# Designing a nanobody against a bacterial CHC2 zinc finger protein

The starting design is a nanobody that rests its three binding loops (CDR1 to CDR3) and part of its framework on a mostly helical surface of a bacterial zinc finger CHC2-type domain-containing protein.

Target sequence: MNEIDLQKLDRTSPIIQVAIELGIKVQGNMAQCFRNAGHPTADATMTLFFDIARNAFFCKTCREVGGSVIDLVSQYRNLSREEAIAWLAHRSEFDMLMRDRYHGKGRKKR

Starting nanobody: DVQLVESGGGLVQPGGSLRLSCAASESIFRNYPMAWYRQGPGEQRELVAVIYNPETTKYADSVKGRFTISRDNAKNMVYLLMSNLRPEDTAVYYCNRGISGPWGQGTQVTVSS

This is the structural model for those sequences.
């Protein structure tokens, strides 16, 4: 997949929506970090932050998680980069198909 | 290569219920969103329901409140519980992780008195 296709995938994969679809319990733009490594003790504190403008995330405590929405899928589901891209492509197809049903029939989106 | 096998279809009266099953050949599918599609006579295949994780699902408006998608990742199974079936639900039902093929044989659901 070339850089133009990855940019389109990023724009069609809003990171908060993807986080919710992954099963992450998001409150506003924050969540509990899903990695125990780098967190010496269990902590209910919201240390995972989502940057909506950059479509990115990071953990302020462990620094071991973070990056793009592709990295979120890869790190949370323990998938390769290629598998995470496929995961996002499939969810984007579902999102597009569901929008077409809400707007009536016959409209096709790429 | 992953194989998906649909089953559980049949003939049912309006208002009846059916549970469709989708068996995946490989455990990798437990990490992906899964969907049910259907194709009625002379119609294009349409998306019916999606499951992203056990708590996050989406449905087409025509089936919302009547159909329930679920999954059992330990068994590599995806299910579609169909209730209050109507004649317009008559179709071949397919499971898949996206719109692109290859598609399986599907399972026929016929709702008729």
């Amino acid at each position: 997949m070339n850089e133009i296709d990855l940019q389109k995938l990023d724009r069609t994969s809003p990171i908060i929506q993807v986080a919710i679809e992954l099963g992450i319990k998001v409150q506003g733009n924050m969540a509990q970090c899903f990695r125990n490594a780098g967190h010496p003790t269990a902590d209910a504190t919201m240390t995972l932050f989502f940057d909506i403008a950059r479509n990115a995330f990071f953990c302020k405590t462990c620094r071991e998680v973070g990056g793009s929405v592709i990295d979120l899928v890869s790190q949370y589901r323990n998938l390769s980069r290629e598998e995470a891209i496929a995961w996002l492509a499939h969810r984007s197809e579902f999102d597009m198909l569901m929008r077409d049903r809400y707007h009536g029939k016959g409209r096709k989106k790429r | 290569d992953v194989q998906l096998v649909e089953s559980g279809g049949g003939l049912v009266q309006p208002g009846g219920s059916l549970r469709l099953s989708c068996a995946a050949s490989e455990s990798i599918f437990r990490n992906y969103p899964m969907a049910w599609y259907r194709q009625g006579p002379g119609e294009q295949r349409e998306l019916v329901a999606v499951i992203y994780n056990p708590e996050t699902t989406k449905y087409a408006d025509s089936v919302k409140g009547r159909f329930t998608i679920s999954r059992d990742n330990a068994k590599n199974m995806v299910y579609l519980l169909m209730s209050n079936l109507r004649p317009e639900d008559t179709a071949v039902y397919y499971c898949n992780r996206g719109i692109s093929g290859p598609w399986g044989q599907g399972t026929q659901v016929t709702v008729s008195s």

Numbering is sequential along each chain and follows no antibody scheme. Binder P33, A35, L47 and V50 gather around target F94. CDR1 covers target W87, CDR2 meets target I20, E21 and K25, and CDR3 lies against target H90, E93 and L97.

All structures and binding effects here are computed, not measured. Each design edits the template, meaning the best nanobody so far.

## Design 1

Problem: Binder Y32 rests on target A86 and W87, A35 on target F94, and I99 on target L97. What does Y32V/A35M/I99N do?

Solution: Predicted affinity decreases sharply, and no reliable pose emerges. Lost packing or crowding could be responsible, but the edits cannot be separated.

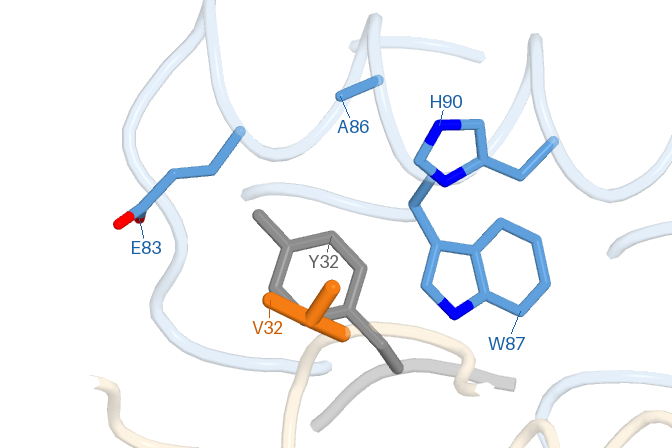
Y32V, with the old side chain gray, the new one orange, and target E83, A86, W87 and H90 blue. Here and below, any dashes link polar atoms that lie close in one sampled model; the text follows the consensus of the predictions, so the two can differ.

## Design 2

Problem: In CDR3, I99 touches target L97 and hydrogen-bonds through its backbone to target E93. How does I99R fare?

Solution: It is predicted to strengthen binding and joins the template. Arginine keeps both contacts and adds packing and a salt bridge with target E93. Its long stem probably replaces isoleucine's nonpolar surface while its tip pairs with the acid.

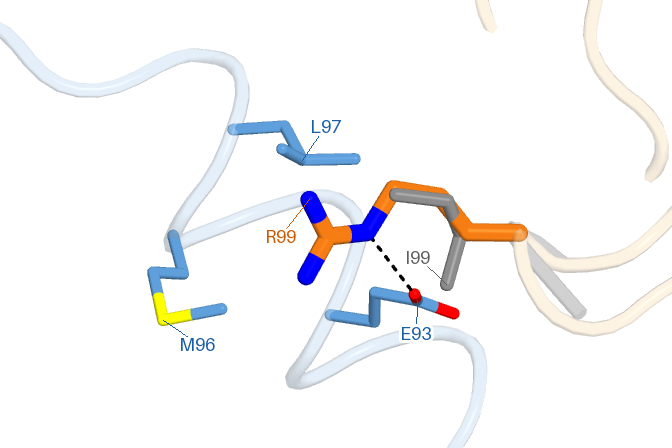
I99R beside target E93, M96 and L97.

## Design 3

Problem: In CDR2, Y52, N53 and T56 all contact target E21, and T56 hydrogen-bonds to target I20's backbone. What follows from Y52R/N53Y/T56R?

Solution: The calculation strongly disfavors it and cannot place the binder confidently. Larger side chains may disrupt the close fit to the target backbone.

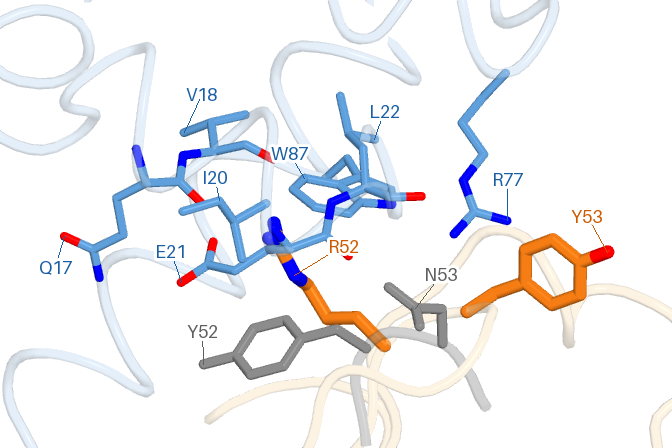
Y52R and N53Y laid onto the template's pose, near target I20, E21 and L22.

## Design 4

Problem: Binder N53 hydrogen-bonds to the backbone of target E21. What about N53Y alone?

Solution: It is predicted to be very harmful, leaving the pose uncertain. A bulky ring probably cannot reproduce the small amide's bond, which could also account for design 3.

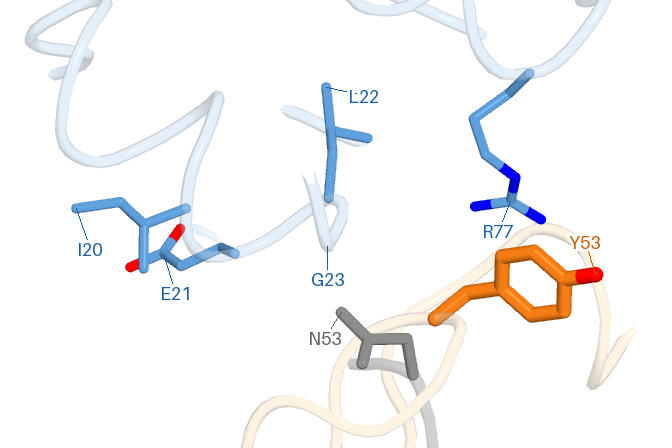
N53Y with target I20, E21, L22, G23 and R77.

## Design 5

Problem: Binder Y32 contacts target E83, A86, W87 and H90, Y52 leans on target E21, and G98 grazes target H90, E93 and F94. How does Y32Q/Y52F/G98H compare?

Solution: Predicted binding weakens greatly, with no dependable pose. Losing the ring at 32 or adding one at 98 may contribute.

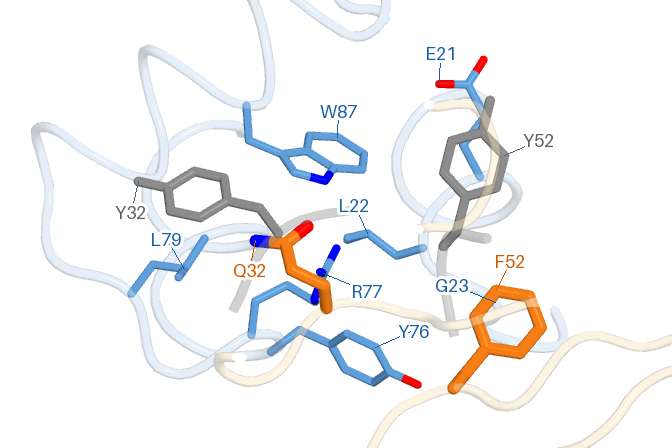
Y32Q and Y52F with target residues including E21, R77 and W87.

## Design 6

Problem: In CDR2, K58 forms salt bridges with target E21 and D95 but sits near positively charged target R91. Binder Y59 brushes target M98. What does K58N/Y59F do?

Solution: The pair is predicted to stabilize the complex and is carried forward. The salt bridges disappear, and both new residues only skim target M98. Relief of charge repulsion may help, but the contacts do not clearly explain the gain.

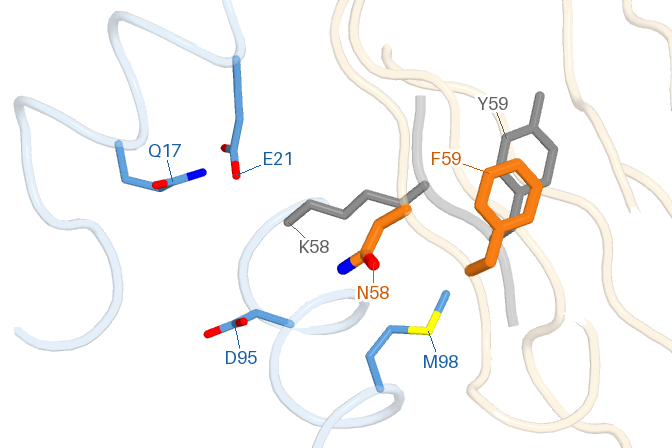
K58N/Y59F near target Q17, E21, D95 and M98.

## Design 7

Problem: Binder Y32 lies against target A86, W87 and H90, Y52 against target E21 and F94, and F59 just reaches target M98. What happens with Y32V/Y52F/F59Y?

Solution: A large decrease in predicted affinity follows, without a trustworthy pose. Valine may be too short to replace the ring, though no edit is isolated.

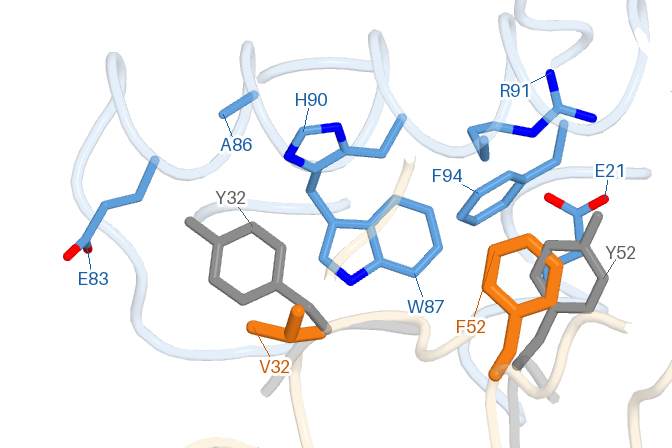
Y52F and Y32V laid onto the template's pose, near target E21, W87, H90 and F94.

## Design 8

Problem: Binder Y32 also hydrogen-bonds to target E83's backbone, while Y52 meets target E21 and F94. How does Y32Q/Y52F fare?

Solution: It is predicted to weaken binding greatly. Binder F52 keeps its partners and adds target R91, whereas Q32 makes only a hydrogen bond to target H90. Lost packing at 32 is the likelier cause.

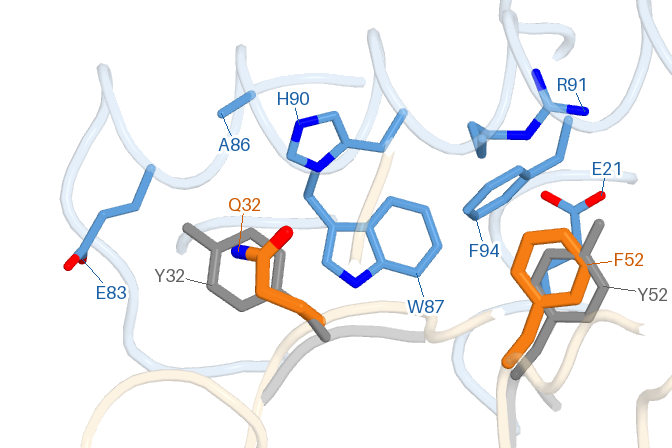
Y32Q/Y52F with target E21, W87, H90, R91 and F94.

## Design 9

Problem: Binder N58 lightly touches target M98, and G98 sits at the edge of target H90, E93 and F94. What does N58K/G98H bring?

Solution: The pair is strongly disfavored by the calculation, and its pose is unresolved. Histidine may crowd the helix, and lysine may restore repulsion with target R91.

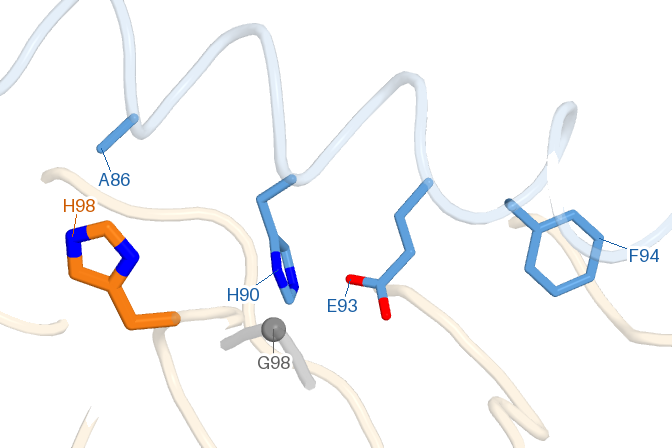
G98H beside target A86, H90, E93 and F94.

## Design 10

Problem: Binder F59 makes only glancing contact with target M98. What is the effect of restoring its hydroxyl with F59Y?

Solution: Predicted affinity decreases steeply. Local contact is unchanged, but binder Y32 and N53 lose hydrogen bonds to the backbones of target E83 and I20, respectively. Phenylalanine may help seat the binder, though its own contacts do not show how.

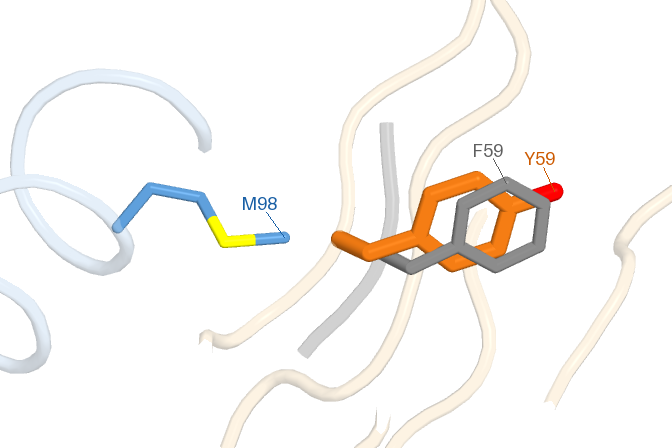
F59Y next to target M98.

## Design 11

Problem: Binder V50 touches target F94, N53 bonds to the backbones of target I20 and E21, and T56 rests on target E21. What comes of V50G/N53G/T56I?

Solution: It is predicted to destabilize the complex severely, and no pose is convincing. The glycines remove contacting side chains and may loosen CDR2.

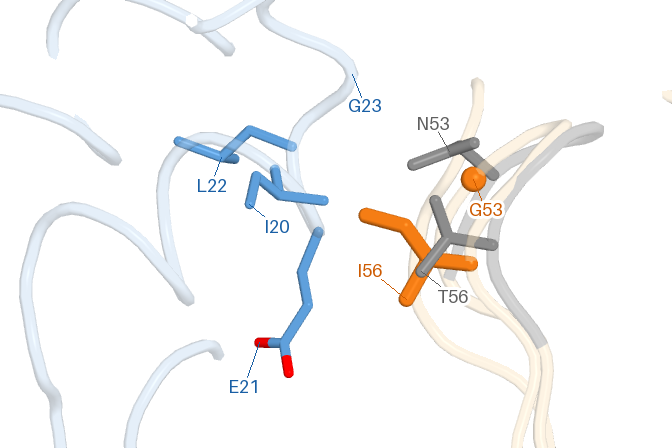
N53G and T56I laid onto the template's pose, by target I20 through G23.

## Design 12

Problem: The methyl group of binder A35 sits against target F94. How does A35W compare?

Solution: The calculation heavily disfavors it and finds no reliable placement. Tryptophan probably fills space that target F94 needs.

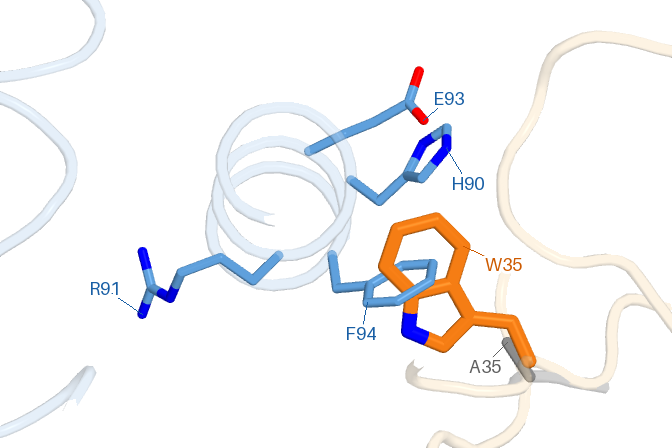
A35W laid onto the template's pose, near target H90, R91, E93 and F94.

## Design 13

Problem: Binder A35 meets target F94, T56 meets target E21, and N58 grazes target M98. What does A35V/T56Y/N58S do?

Solution: Predicted binding is far weaker, and the pose is doubtful. Extra bulk at 35 or 56 is a plausible but unconfirmed cause.

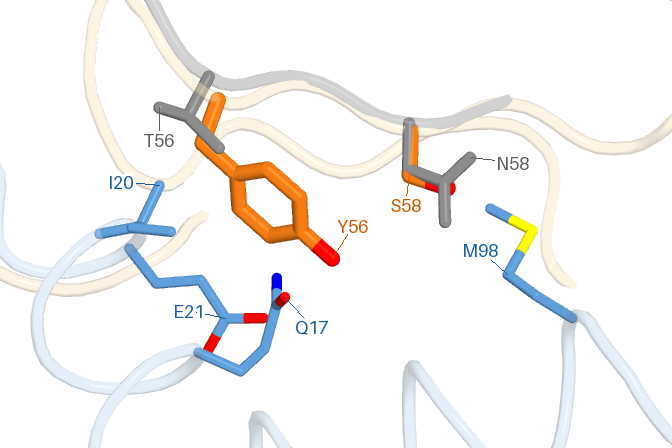
T56Y and N58S laid onto the template's pose, near target Q17, I20, E21 and M98.

## Design 14

Problem: Binder Y32 spans target E83, A86, W87 and H90, and R97 in CDR3 also touches that histidine. What about Y32R/R97K?

Solution: Together they are predicted to be very harmful. Binder K97 keeps its contact, but R32 merely brushes target W87 and H90, again suggesting that this patch suits an aromatic ring.

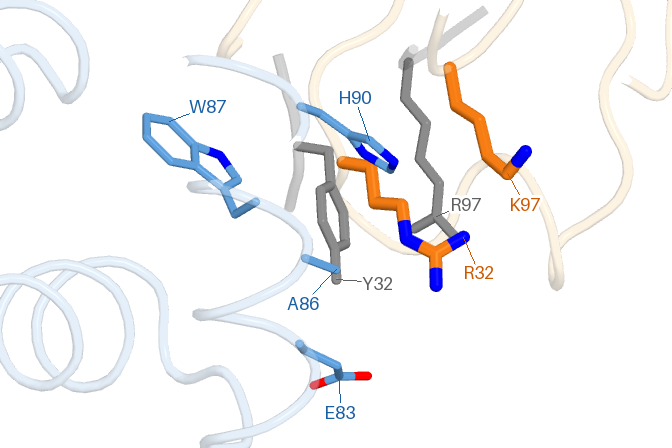
Y32R/R97K with target E83, A86, W87 and H90.

## Design 15

Problem: In CDR2, E55 forms a salt bridge with target K25. How does E55W fare?

Solution: Predicted affinity decreases greatly. Tryptophan finds no lasting target contact, so the charge pair appears to be lost without compensation.

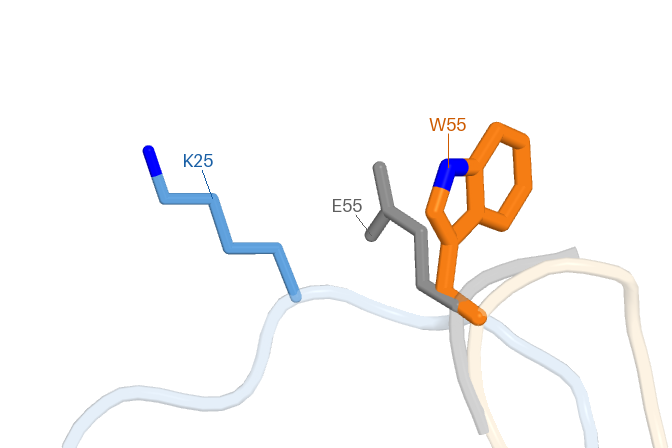
E55W beside target K25.

## Design 16

Problem: In CDR1, I28 skims target E83, N31 contacts target L79 and W87, and Y32 bonds to target E83's backbone while covering target A86, W87 and H90. What follows from I28L/N31E/Y32F?

Solution: Predicted affinity increases, and all three edits enter the template. Binder E31 adds a salt bridge to target R77, while L28 and F32 both pack against target E83. These gains seem to outweigh tyrosine's lost hydrogen bond, though no single edit can be credited.

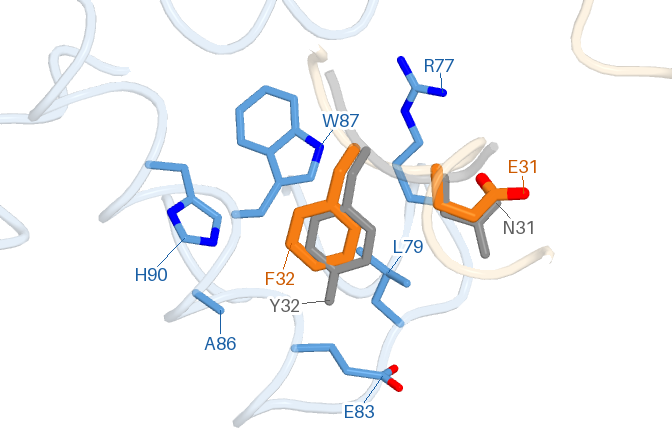
Y32F and N31E with target R77, L79, E83, A86, W87 and H90.

## Design 17

Problem: Binder E31 pairs with target R77, rests on target L79 and bonds through its backbone to target W87. What does E31G do?

Solution: It is predicted to destabilize the complex greatly. Of those contacts only the backbone bond survives, suggesting that the side chain matters. Elsewhere, binder L28 and Y52 lose packing, and new contacts from binder R30 and P33 apparently cannot compensate.

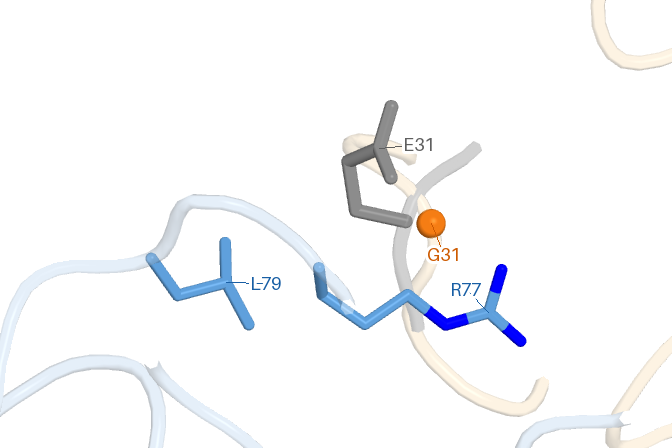
E31G near target R77 and L79.

## Design 18

Problem: Binder F32 covers target E83, A86, W87 and H90, and F59 grazes target M98. How does F32Y/F59Y compare?

Solution: The calculation strongly disfavors it, although Y32 regains its bond to target E83's backbone. Binder Y52 loses contact with target F94 as other contacts shift. F59Y alone carries a large predicted penalty, so F32Y cannot be blamed separately.

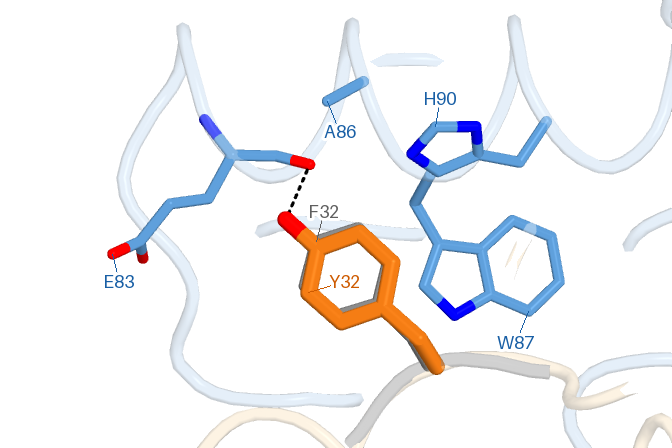
F32Y with target E83, A86, W87 and H90.

## What the target wants

The best nanobody is design 16, which carries I28L/N31E/Y32F/K58N/Y59F/I99R. Its interface is confidently modelled, and its predicted binding is far stronger than that of the starting design.

Final sequence: DVQLVESGGGLVQPGGSLRLSCAASESLFREFPMAWYRQGPGEQRELVAVIYNPETTNFADSVKGRFTISRDNAKNMVYLLMSNLRPEDTAVYYCNRGRSGPWGQGTQVTVSS

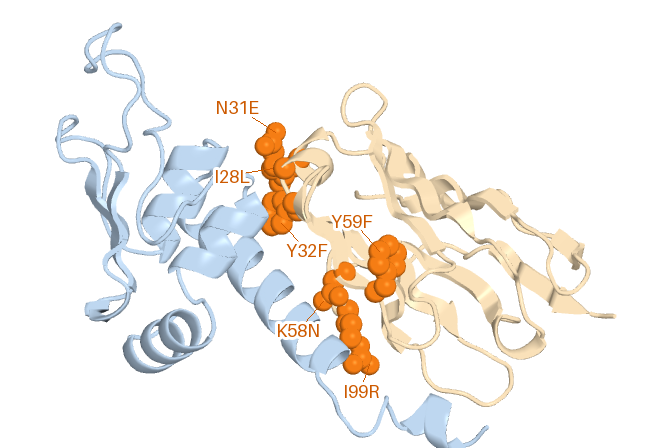
The final complex, with the target pale blue, the binder pale orange and changed side chains as orange spheres.

The predictions favor an aromatic ring at binder position 32, against target W87 and H90, and a nonpolar cradle of binder A35, L47, V50 and Y52 around target F94, with position 35 kept small. They favor compact polar side chains at 53 and 56 to bond with the target backbone, glutamates at 31 and 55 facing target R77 and K25, and arginine at 99 beside target E93. Phenylalanine is preferred to tyrosine at 59, despite minimal contact.

They disfavor bulky rings at binder positions 35 and 53, and losing the acid at 31 or 55. Non-aromatic residues at 32, larger ones at 56 and histidine at 98 also look unfavorable, though that evidence comes only from combined edits.